# Minibinder mutations against a Bifidobacterium helix-turn-helix protein

The target was a helix-turn-helix domain-containing protein from Bifidobacterium.

Target sequence: MPNTKHAALLTIQEVASVANVSESTVKRWIASGELPRIKLGRRKPNRVRDNRPVRLRIKDVAKLIGATLEDIQTALAGTTGASK

Starting binder: HFFLFFRFSENTSPRELRRIIRELGPLANKYARDRRNYQRELIRLNLQINVYLRKGDYRRARRALRELARLIEEAQSQ

Predicted structure:
């Protein structure tokens, strides 16, 4: 069987593209707690700010928008061609 | 701007539908920015329209686009 464990996590840019909103709007959702964030990797103790990449679970985005995971994945397929 | 909502019909081509949603979607999100009751619904419809277009389901895309236009008009009137 093919391995389908890819890309359960989205960037802020991908969420903004899928939802057709600004990145500022996505950041507002994160700040308000409406969209839980994930920081990738270990926090580096020598830094004043936590600059780890932010990721967003596709299931949390689906819940926020009221869309199915399938619909979000379909929309992402259209945007991945542009990001190449 | 009522005339934008009368520019598409059953005979509107898929190319024109893609143009309309590309222009109308961001405008809808701008008007709904501070109205959370409408923001989620407008975002959901915008996503749904793009999904229908990618699947070639132009009938459902047109139906969803009409609903989006209606919601934008409601948001503008408040």
């Amino acid at each position: 069987m093919p391995n389908t464990k890819h890309a359960a996590l989205l960037t802020i840019q991908e969420v903004a593209s899928v939802a057709n909103v600004s990145e500022s709007t996505v950041k507002r959702w994160i700040a308000s707690g409406e969209l839980p964030r994930i920081k990738l990797g270990r926090r580096k103790p020598n830094r004043v700010r936590d600059n780890r990449p932010v990721r967003l679970r596709i299931k949390d985005v689906a819940k926020l928008i009221g869309a199915t995971l399938e619909d979000i994945q379909t929309a992402l397929a259209g945007t991945t061609g542009a990001s190449k | 701007h009522f005339f934008l909502f009368f520019r598409f019909s059953e005979n509107t081509s898929p190319r024109e539908l893609r143009r309309i949603i590309r222009e109308l979607g961001p405008l809808a999100n701008k008007y709904a920015r501070d109205r959370r009751n409408y923001q989620r619904e407008l975002i959901r419809l915008n996503l749904q329209i793009n999904v229908y277009l990618r699947k070639g389901d132009y009938r459902r895309a047109r139906r969803a686009l009409r609903e989006l236009a209606r919601l934008i008009e409601e948001a503008q009137s408040q």

All structures and outcomes here were computed rather than measured, with each effect judged by comparing predicted interfaces.

## The target's N20–W29 patch and T74 helix

Trial 1 made Q39M in the binder's second helix, where glutamine had grazed target T25 and W29. Honestly, the mutant looked like a step backward in the prediction. The model could not place it reliably, so no contacts explained the loss, and the starting design remained the template.

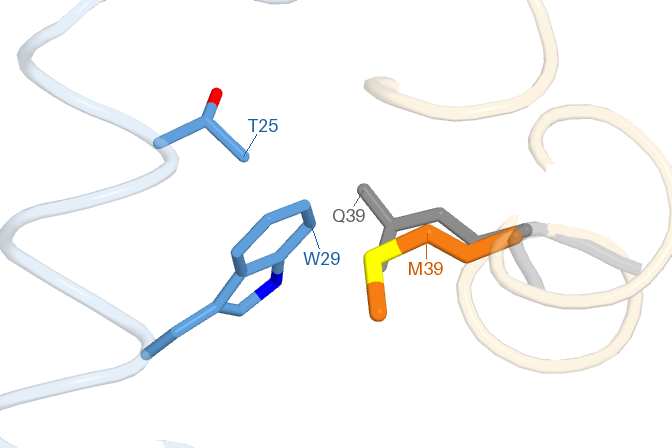
Q39M beside target T25 and W29, with the old side chain gray, the new one orange and target residues blue. The close-ups each come from a single predicted structure, whose polar contacts are dashed; a bond that most other predictions lack is treated as absent in the text.

Trial 2 combined N29E in the first helix with L53F in the second. N29 had hydrogen-bonded to the backbone of target N20 and rested on V21, while L53 had no consistent partner. Predicted affinity stood below that of the template. The binding mode was again uncertain, and neither mutation could be blamed individually.

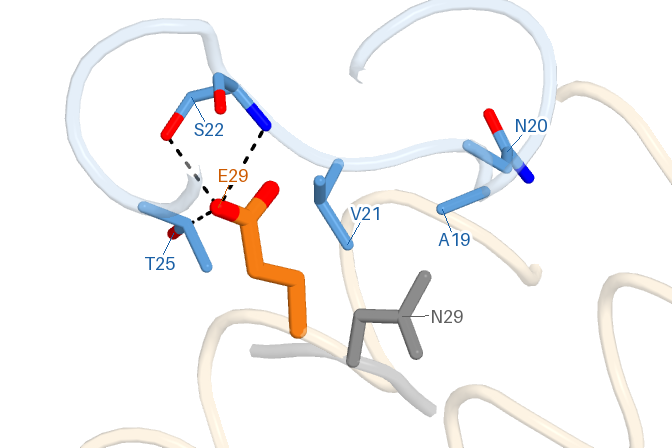
N29E near target N20, V21, S22 and T25.

Trial 3 paired I21F, at a first-helix position without lasting target contact, with R54A, in the second helix. R54 had lain against target T74, A77 and G78 and hydrogen-bonded to the T74 backbone. The pair seemed to help predicted binding and became the template. F21 packed on target N20 and made a backbone hydrogen bond with it, while A54 touched only T74. Binder N46 gained a hydrogen bond to the backbone of target A19, and binder N50 to those of S17 and V18, although binder I43 and R44 lost some packing. The helix may have settled into a better position, but the credit belonged to the pair.

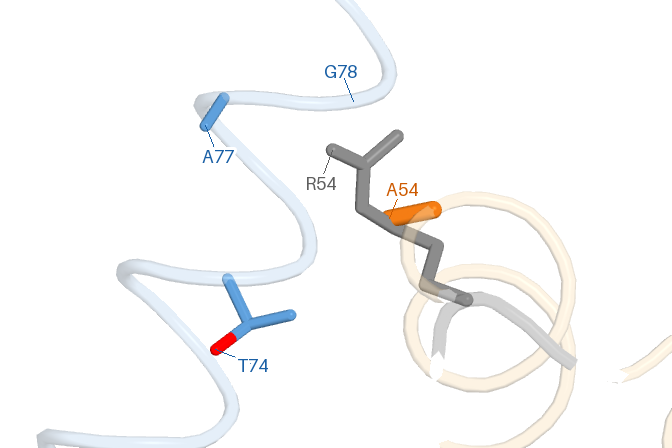
R54A beside target T74, A77 and G78.

Trial 4 brought together N29E and Q39E. In the template, N29 rested on target V21 and Q39 had no regular partner. Binding-wise, the variant was predicted to be improved, and both mutations were carried forward. E29 packed on target V21 and S22 and hydrogen-bonded to S22, including its backbone, and to T25. E39 formed a salt bridge with target R28. Hydroxyls, backbone amides and arginine all suit carboxylates, which probably outweighed the loss of binder R40's hydrogen bond to the target K63 backbone.

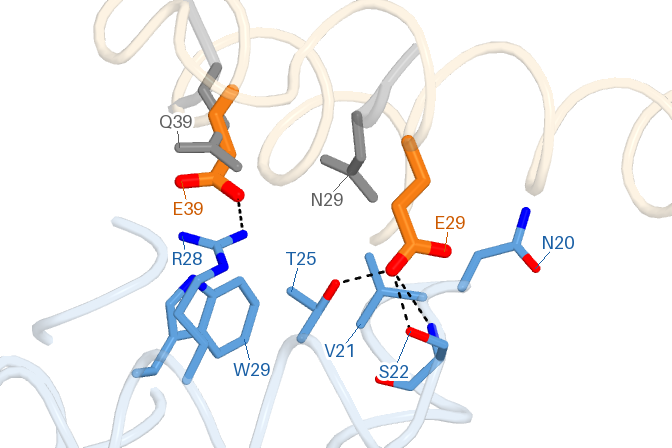
N29E and Q39E with target V21, S22, T25, R28 and W29.

Trial 5 made E29D and A54R, shortening the glutamate bonded to target S22 and T25 and restoring arginine where alanine touched T74. The computed call was much worse. D29 kept the hydrogen bonds but no longer packed on S22, and R54 reached G78 as well as T74. Shorter reach at 29 or extra bulk at 54 could have been responsible.

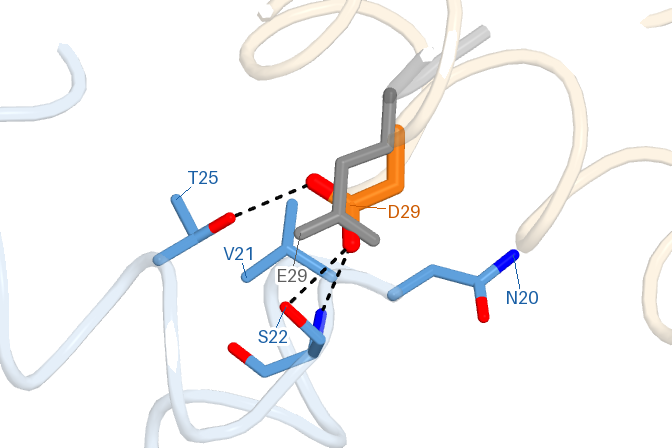
E29D near target V21, S22 and T25.

Trial 6 tested V51I in the second helix, where valine sat against target D71. Honestly, the modelled mutant looked like a setback. I51 kept D71 and added A75, and binder R44 picked up target I65. The added contacts did not explain the decline, though the larger side chain may have fitted less comfortably against this target helix.

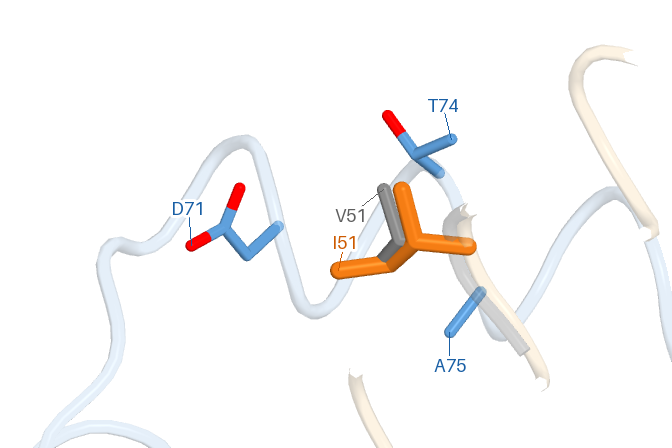
V51I against target D71, T74 and A75.

## The target's L64–G66 edge and S22 loop

Trial 7 introduced R40H and R44H in the second helix. R40 had brushed target L64, and R44 had hydrogen-bonded to the G66 backbone. Predicted affinity stood about level with that of the template, which was retained. H40 still brushed L64, and H44 bonded to the backbones of I65 and G66. Histidine can also donate hydrogen bonds, so it plausibly stood in for arginine.

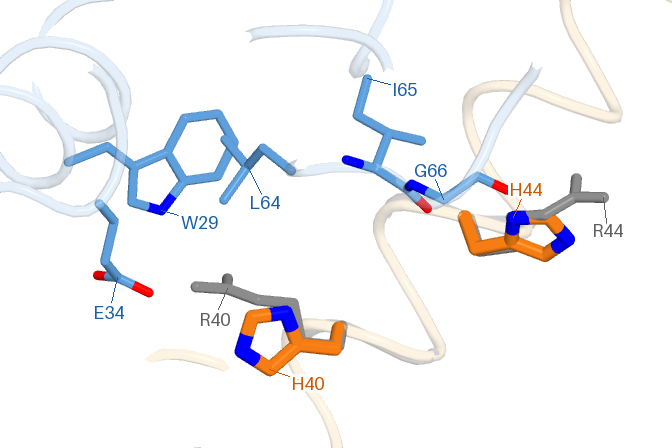
R40H and R44H near target E34, L64, I65 and G66.

Trial 8 combined E29Q, at the glutamate bonded to target S22 and T25, with A54F, at the alanine on T74. Together they seemed to hurt predicted binding badly. Q29 packed on V21 and T25 but lost the hydrogen bonds. F54 spread over T74, A77 and G78, and binder R44 and V51 gained packing. The extra nonpolar contact apparently could not replace the polar anchor, although the ring may itself have been harmful.

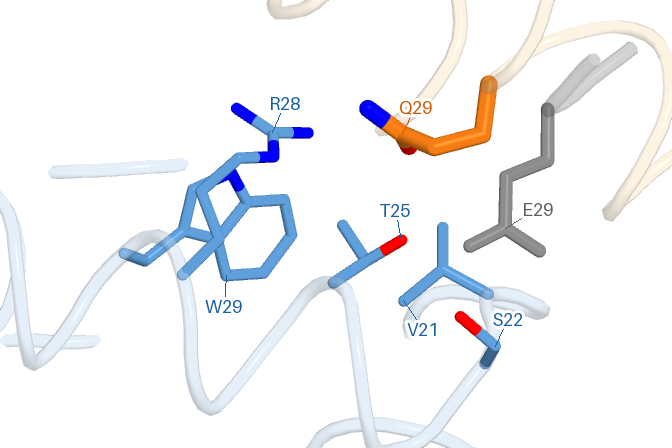
E29Q near target V21, S22 and T25.

Trial 9 made E29A and E39S, removing the carboxylates that engaged target S22 and T25 and target R28, respectively. Binding-wise, the variant was predicted to be impaired. A29 retained only V21, and S39 had no persistent contact. The missing hydrogen bonds and salt bridge were the likely cause, in unknown proportions.

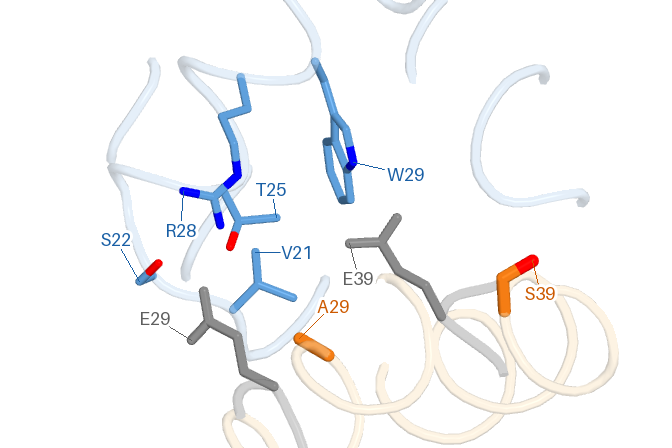
E29A and E39S facing target S22, T25, R28 and W29.

## The binder's first helix and the flanks of the interface

Trial 10 made L27E in the first helix, at a leucine with no sustained target contact. The computed call was better, and this became the template. E27 had no such contact either. Elsewhere, binder I43 gained packing on target L64, and binder E39 came close to the like-charged target E34. These shifts did not clearly explain the gain. Glutamate may simply have suited this spot on the binder better than a hydrophobic side chain.

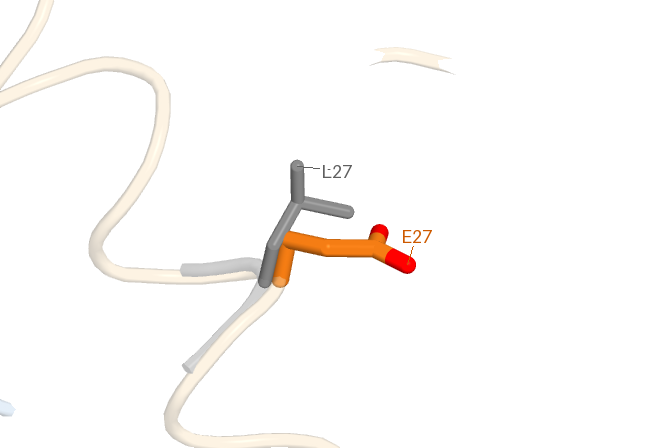
L27E, with no target residue near enough to be drawn.

Trial 11 paired the reversion F21I with E73Y in the third helix. F21 had packed on target N20 and shared a backbone hydrogen bond with it, while E73 had no stable partner on the target. Honestly, the mutant looked like a large step backward in the model. I21 kept the hydrogen bond but lost the packing, Y73 found no partner, and binder L47 lost target A67. This suggested a role for the ring at 21, without ruling out harm from E73Y.

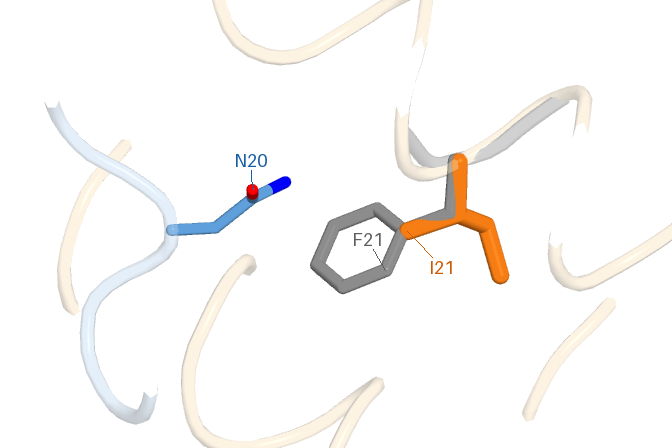
F21I beside target N20.

Trial 12 tested K55L in the second helix, where lysine lay against target T74. Predicted affinity stood roughly level with the template's, and lysine stayed. L55 packed on the same residue, so the contact probably depended on the side chain's aliphatic part rather than its charge.

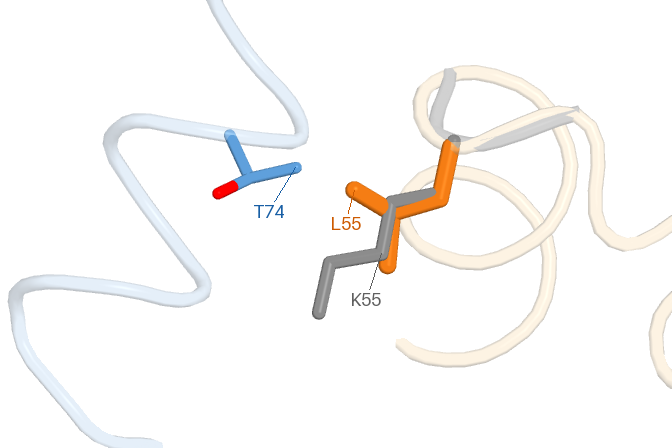
K55L against target T74.

Trial 13 made F21Y, at the ring on target N20, and R44Y, at an arginine that now only skimmed target I65 and G66. The combination seemed to hurt predicted binding severely. Y21 preserved the N20 contacts and Y44 packed on I65 and G66, but binder I43 lost target L64. Either the added hydroxyl at 21 or the ring at 44 might have disturbed the fit, and the contacts did not settle which.

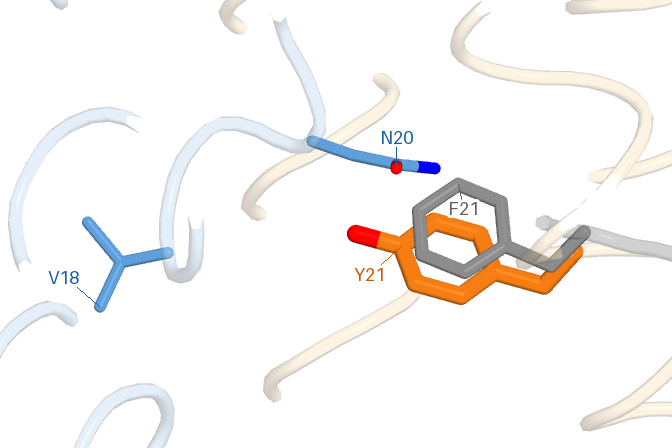
F21Y near target V18 and N20.

Trial 14 made E29D alone, at the glutamate holding target V21, S22 and T25. Binding-wise, the variant was predicted to be sharply impaired. D29 kept V21 and T25 and formed a salt bridge with R28, but let go of S22. Binder E39, I43 and L47 also lost packing on target W29, L64 and A67, respectively. Charge alone was evidently insufficient: glutamate's length probably let it hold S22 without shifting the rest of the interface. E29D might therefore have accounted for trial 5 without any contribution from A54R.

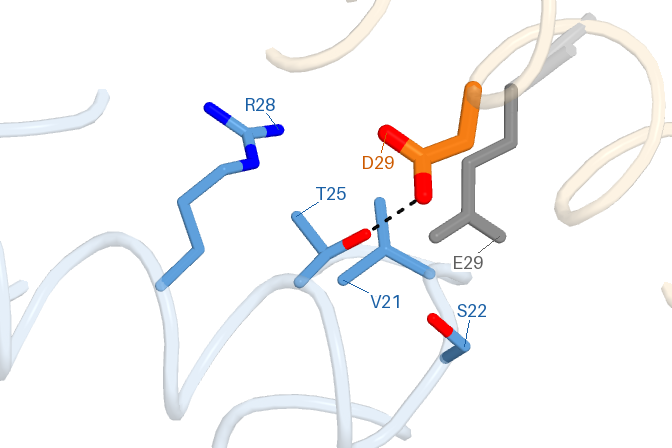
E29D with target V21, S22, T25 and R28.

## Around target W29, I65 and N20

Trial 15 tested E39F. The glutamate had formed a salt bridge with target R28 and both hydrogen-bonded to and packed on W29, while lying near E34. The computed call was far worse. F39 kept only the W29 packing, and binder E29, I43 and L47 lost packing on target S22, L64 and A67, respectively. The site appeared to favor a polar partner for R28 and W29, consistent with the poor predictions for methionine and for the serine-containing pair.

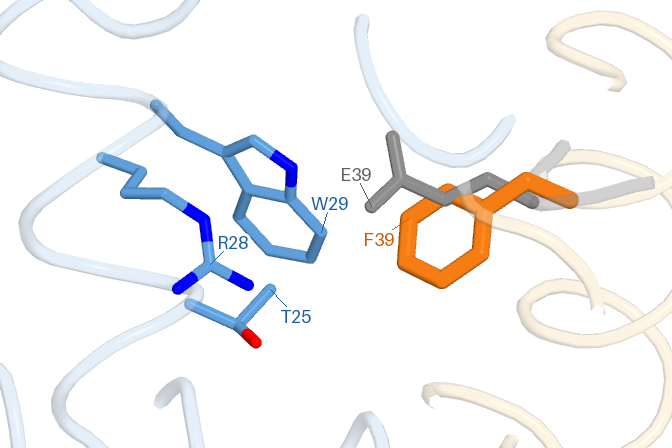
E39F near target T25, R28 and W29.

Trial 16 reversed a charge with R44E, where arginine made only glancing contact with target I65 and G66. Honestly, the mutant looked like a major predicted setback. E44 touched the same residues just as lightly, but binder I43 lost target L64 and binder L47 lost V18. The local contacts explained little. A carboxylate may have been unwelcome near backbone carbonyls, to which arginine and histidine can donate hydrogen bonds.

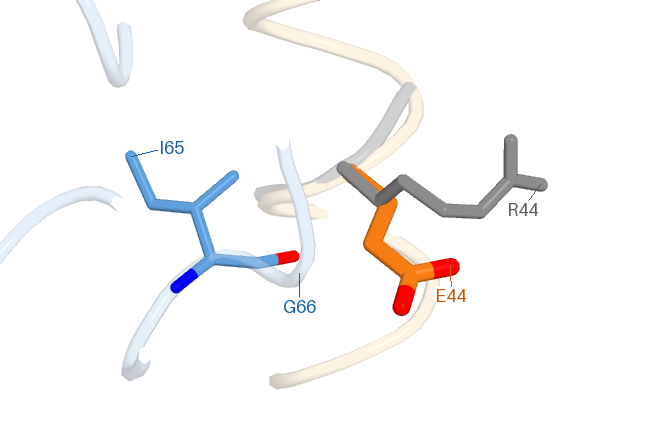
R44E beside target I65 and G66.

Trial 17 combined R36P and I43V in the second helix. R36 had grazed target E34, and I43 had packed on W29, L64 and I65. Predicted affinity stood about even with that of the template, so neither was kept. P36 made no lasting contact, and V43 held W29 and I65 but not L64. The W29 and I65 packing therefore seemed to be the more important part of this position's role.

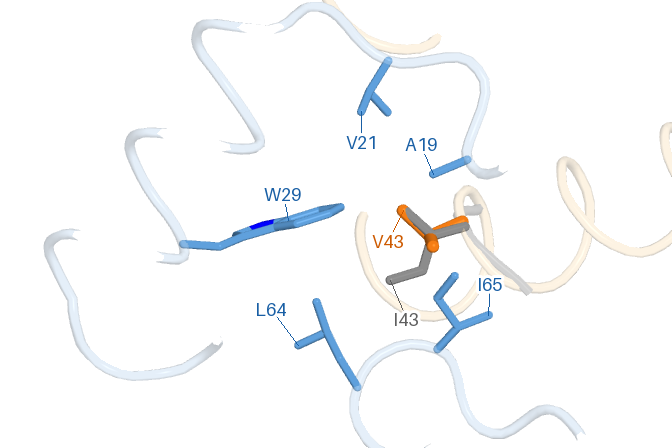
I43V among target W29, L64 and I65.

Trial 18 made G25E in the first helix, where glycine had lightly touched target N20. The mutation seemed to hurt predicted binding greatly. E25 packed on N20 and made a backbone hydrogen bond with it, but binder I43 and L47 lost target L64 and V18. Glycine probably allowed a close approach that the larger side chain disrupted.

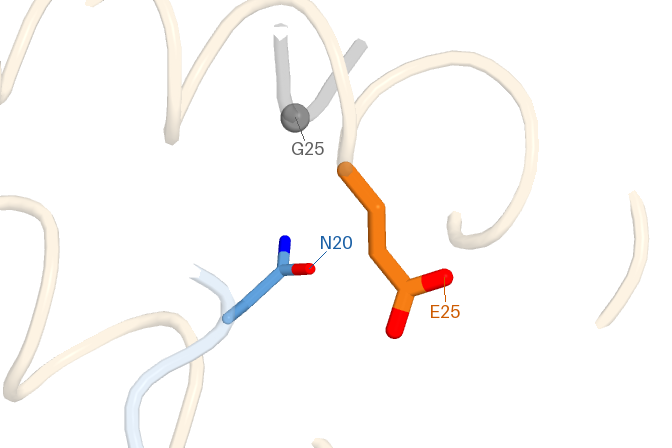
G25E beside target N20.

## The resulting interface

The best design was the template from trial 10, carrying I21F, L27E, N29E, Q39E and R54A. It had a confidently modelled interface and was predicted to bind far better than the starting design.

Final binder: HFFLFFRFSENTSPRELRRIFRELGPEAEKYARDRRNYERELIRLNLQINVYLAKGDYRRARRALRELARLIEEAQSQ

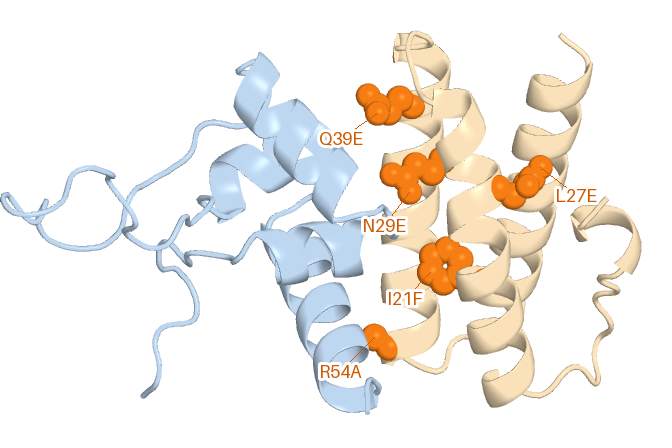
The final complex, with the target pale blue, the binder pale orange and side chains that differ from the start shown as orange spheres.

The predictions favored glutamate at binder position 29, reaching target S22 and T25, and at 39, pairing with target R28 and W29. Hydrophobic binder I43 and L47 covered the surface around target V18, W29 and I65, while binder N46 and N50 hydrogen-bonded to the target backbone from S17 to A19. Near target N20, the preferred arrangement was phenylalanine at 21 and glycine at 25. Along the target's D71–T74 stretch it was valine at 51 and alanine at 54, although the evidence for 21 and 54 came only from paired mutations. Glutamate was also favored at 27, away from direct contact, and positions 36, 40 and 55 looked tolerant.

The predictions argued against aspartate at 29, hydrophobic residues at 39, glutamate at 25 or 44, and isoleucine at 51. Extra contact at a mutated position was repeatedly a poor guide, and the models favored designs that kept the polar anchors and the central packing intact together.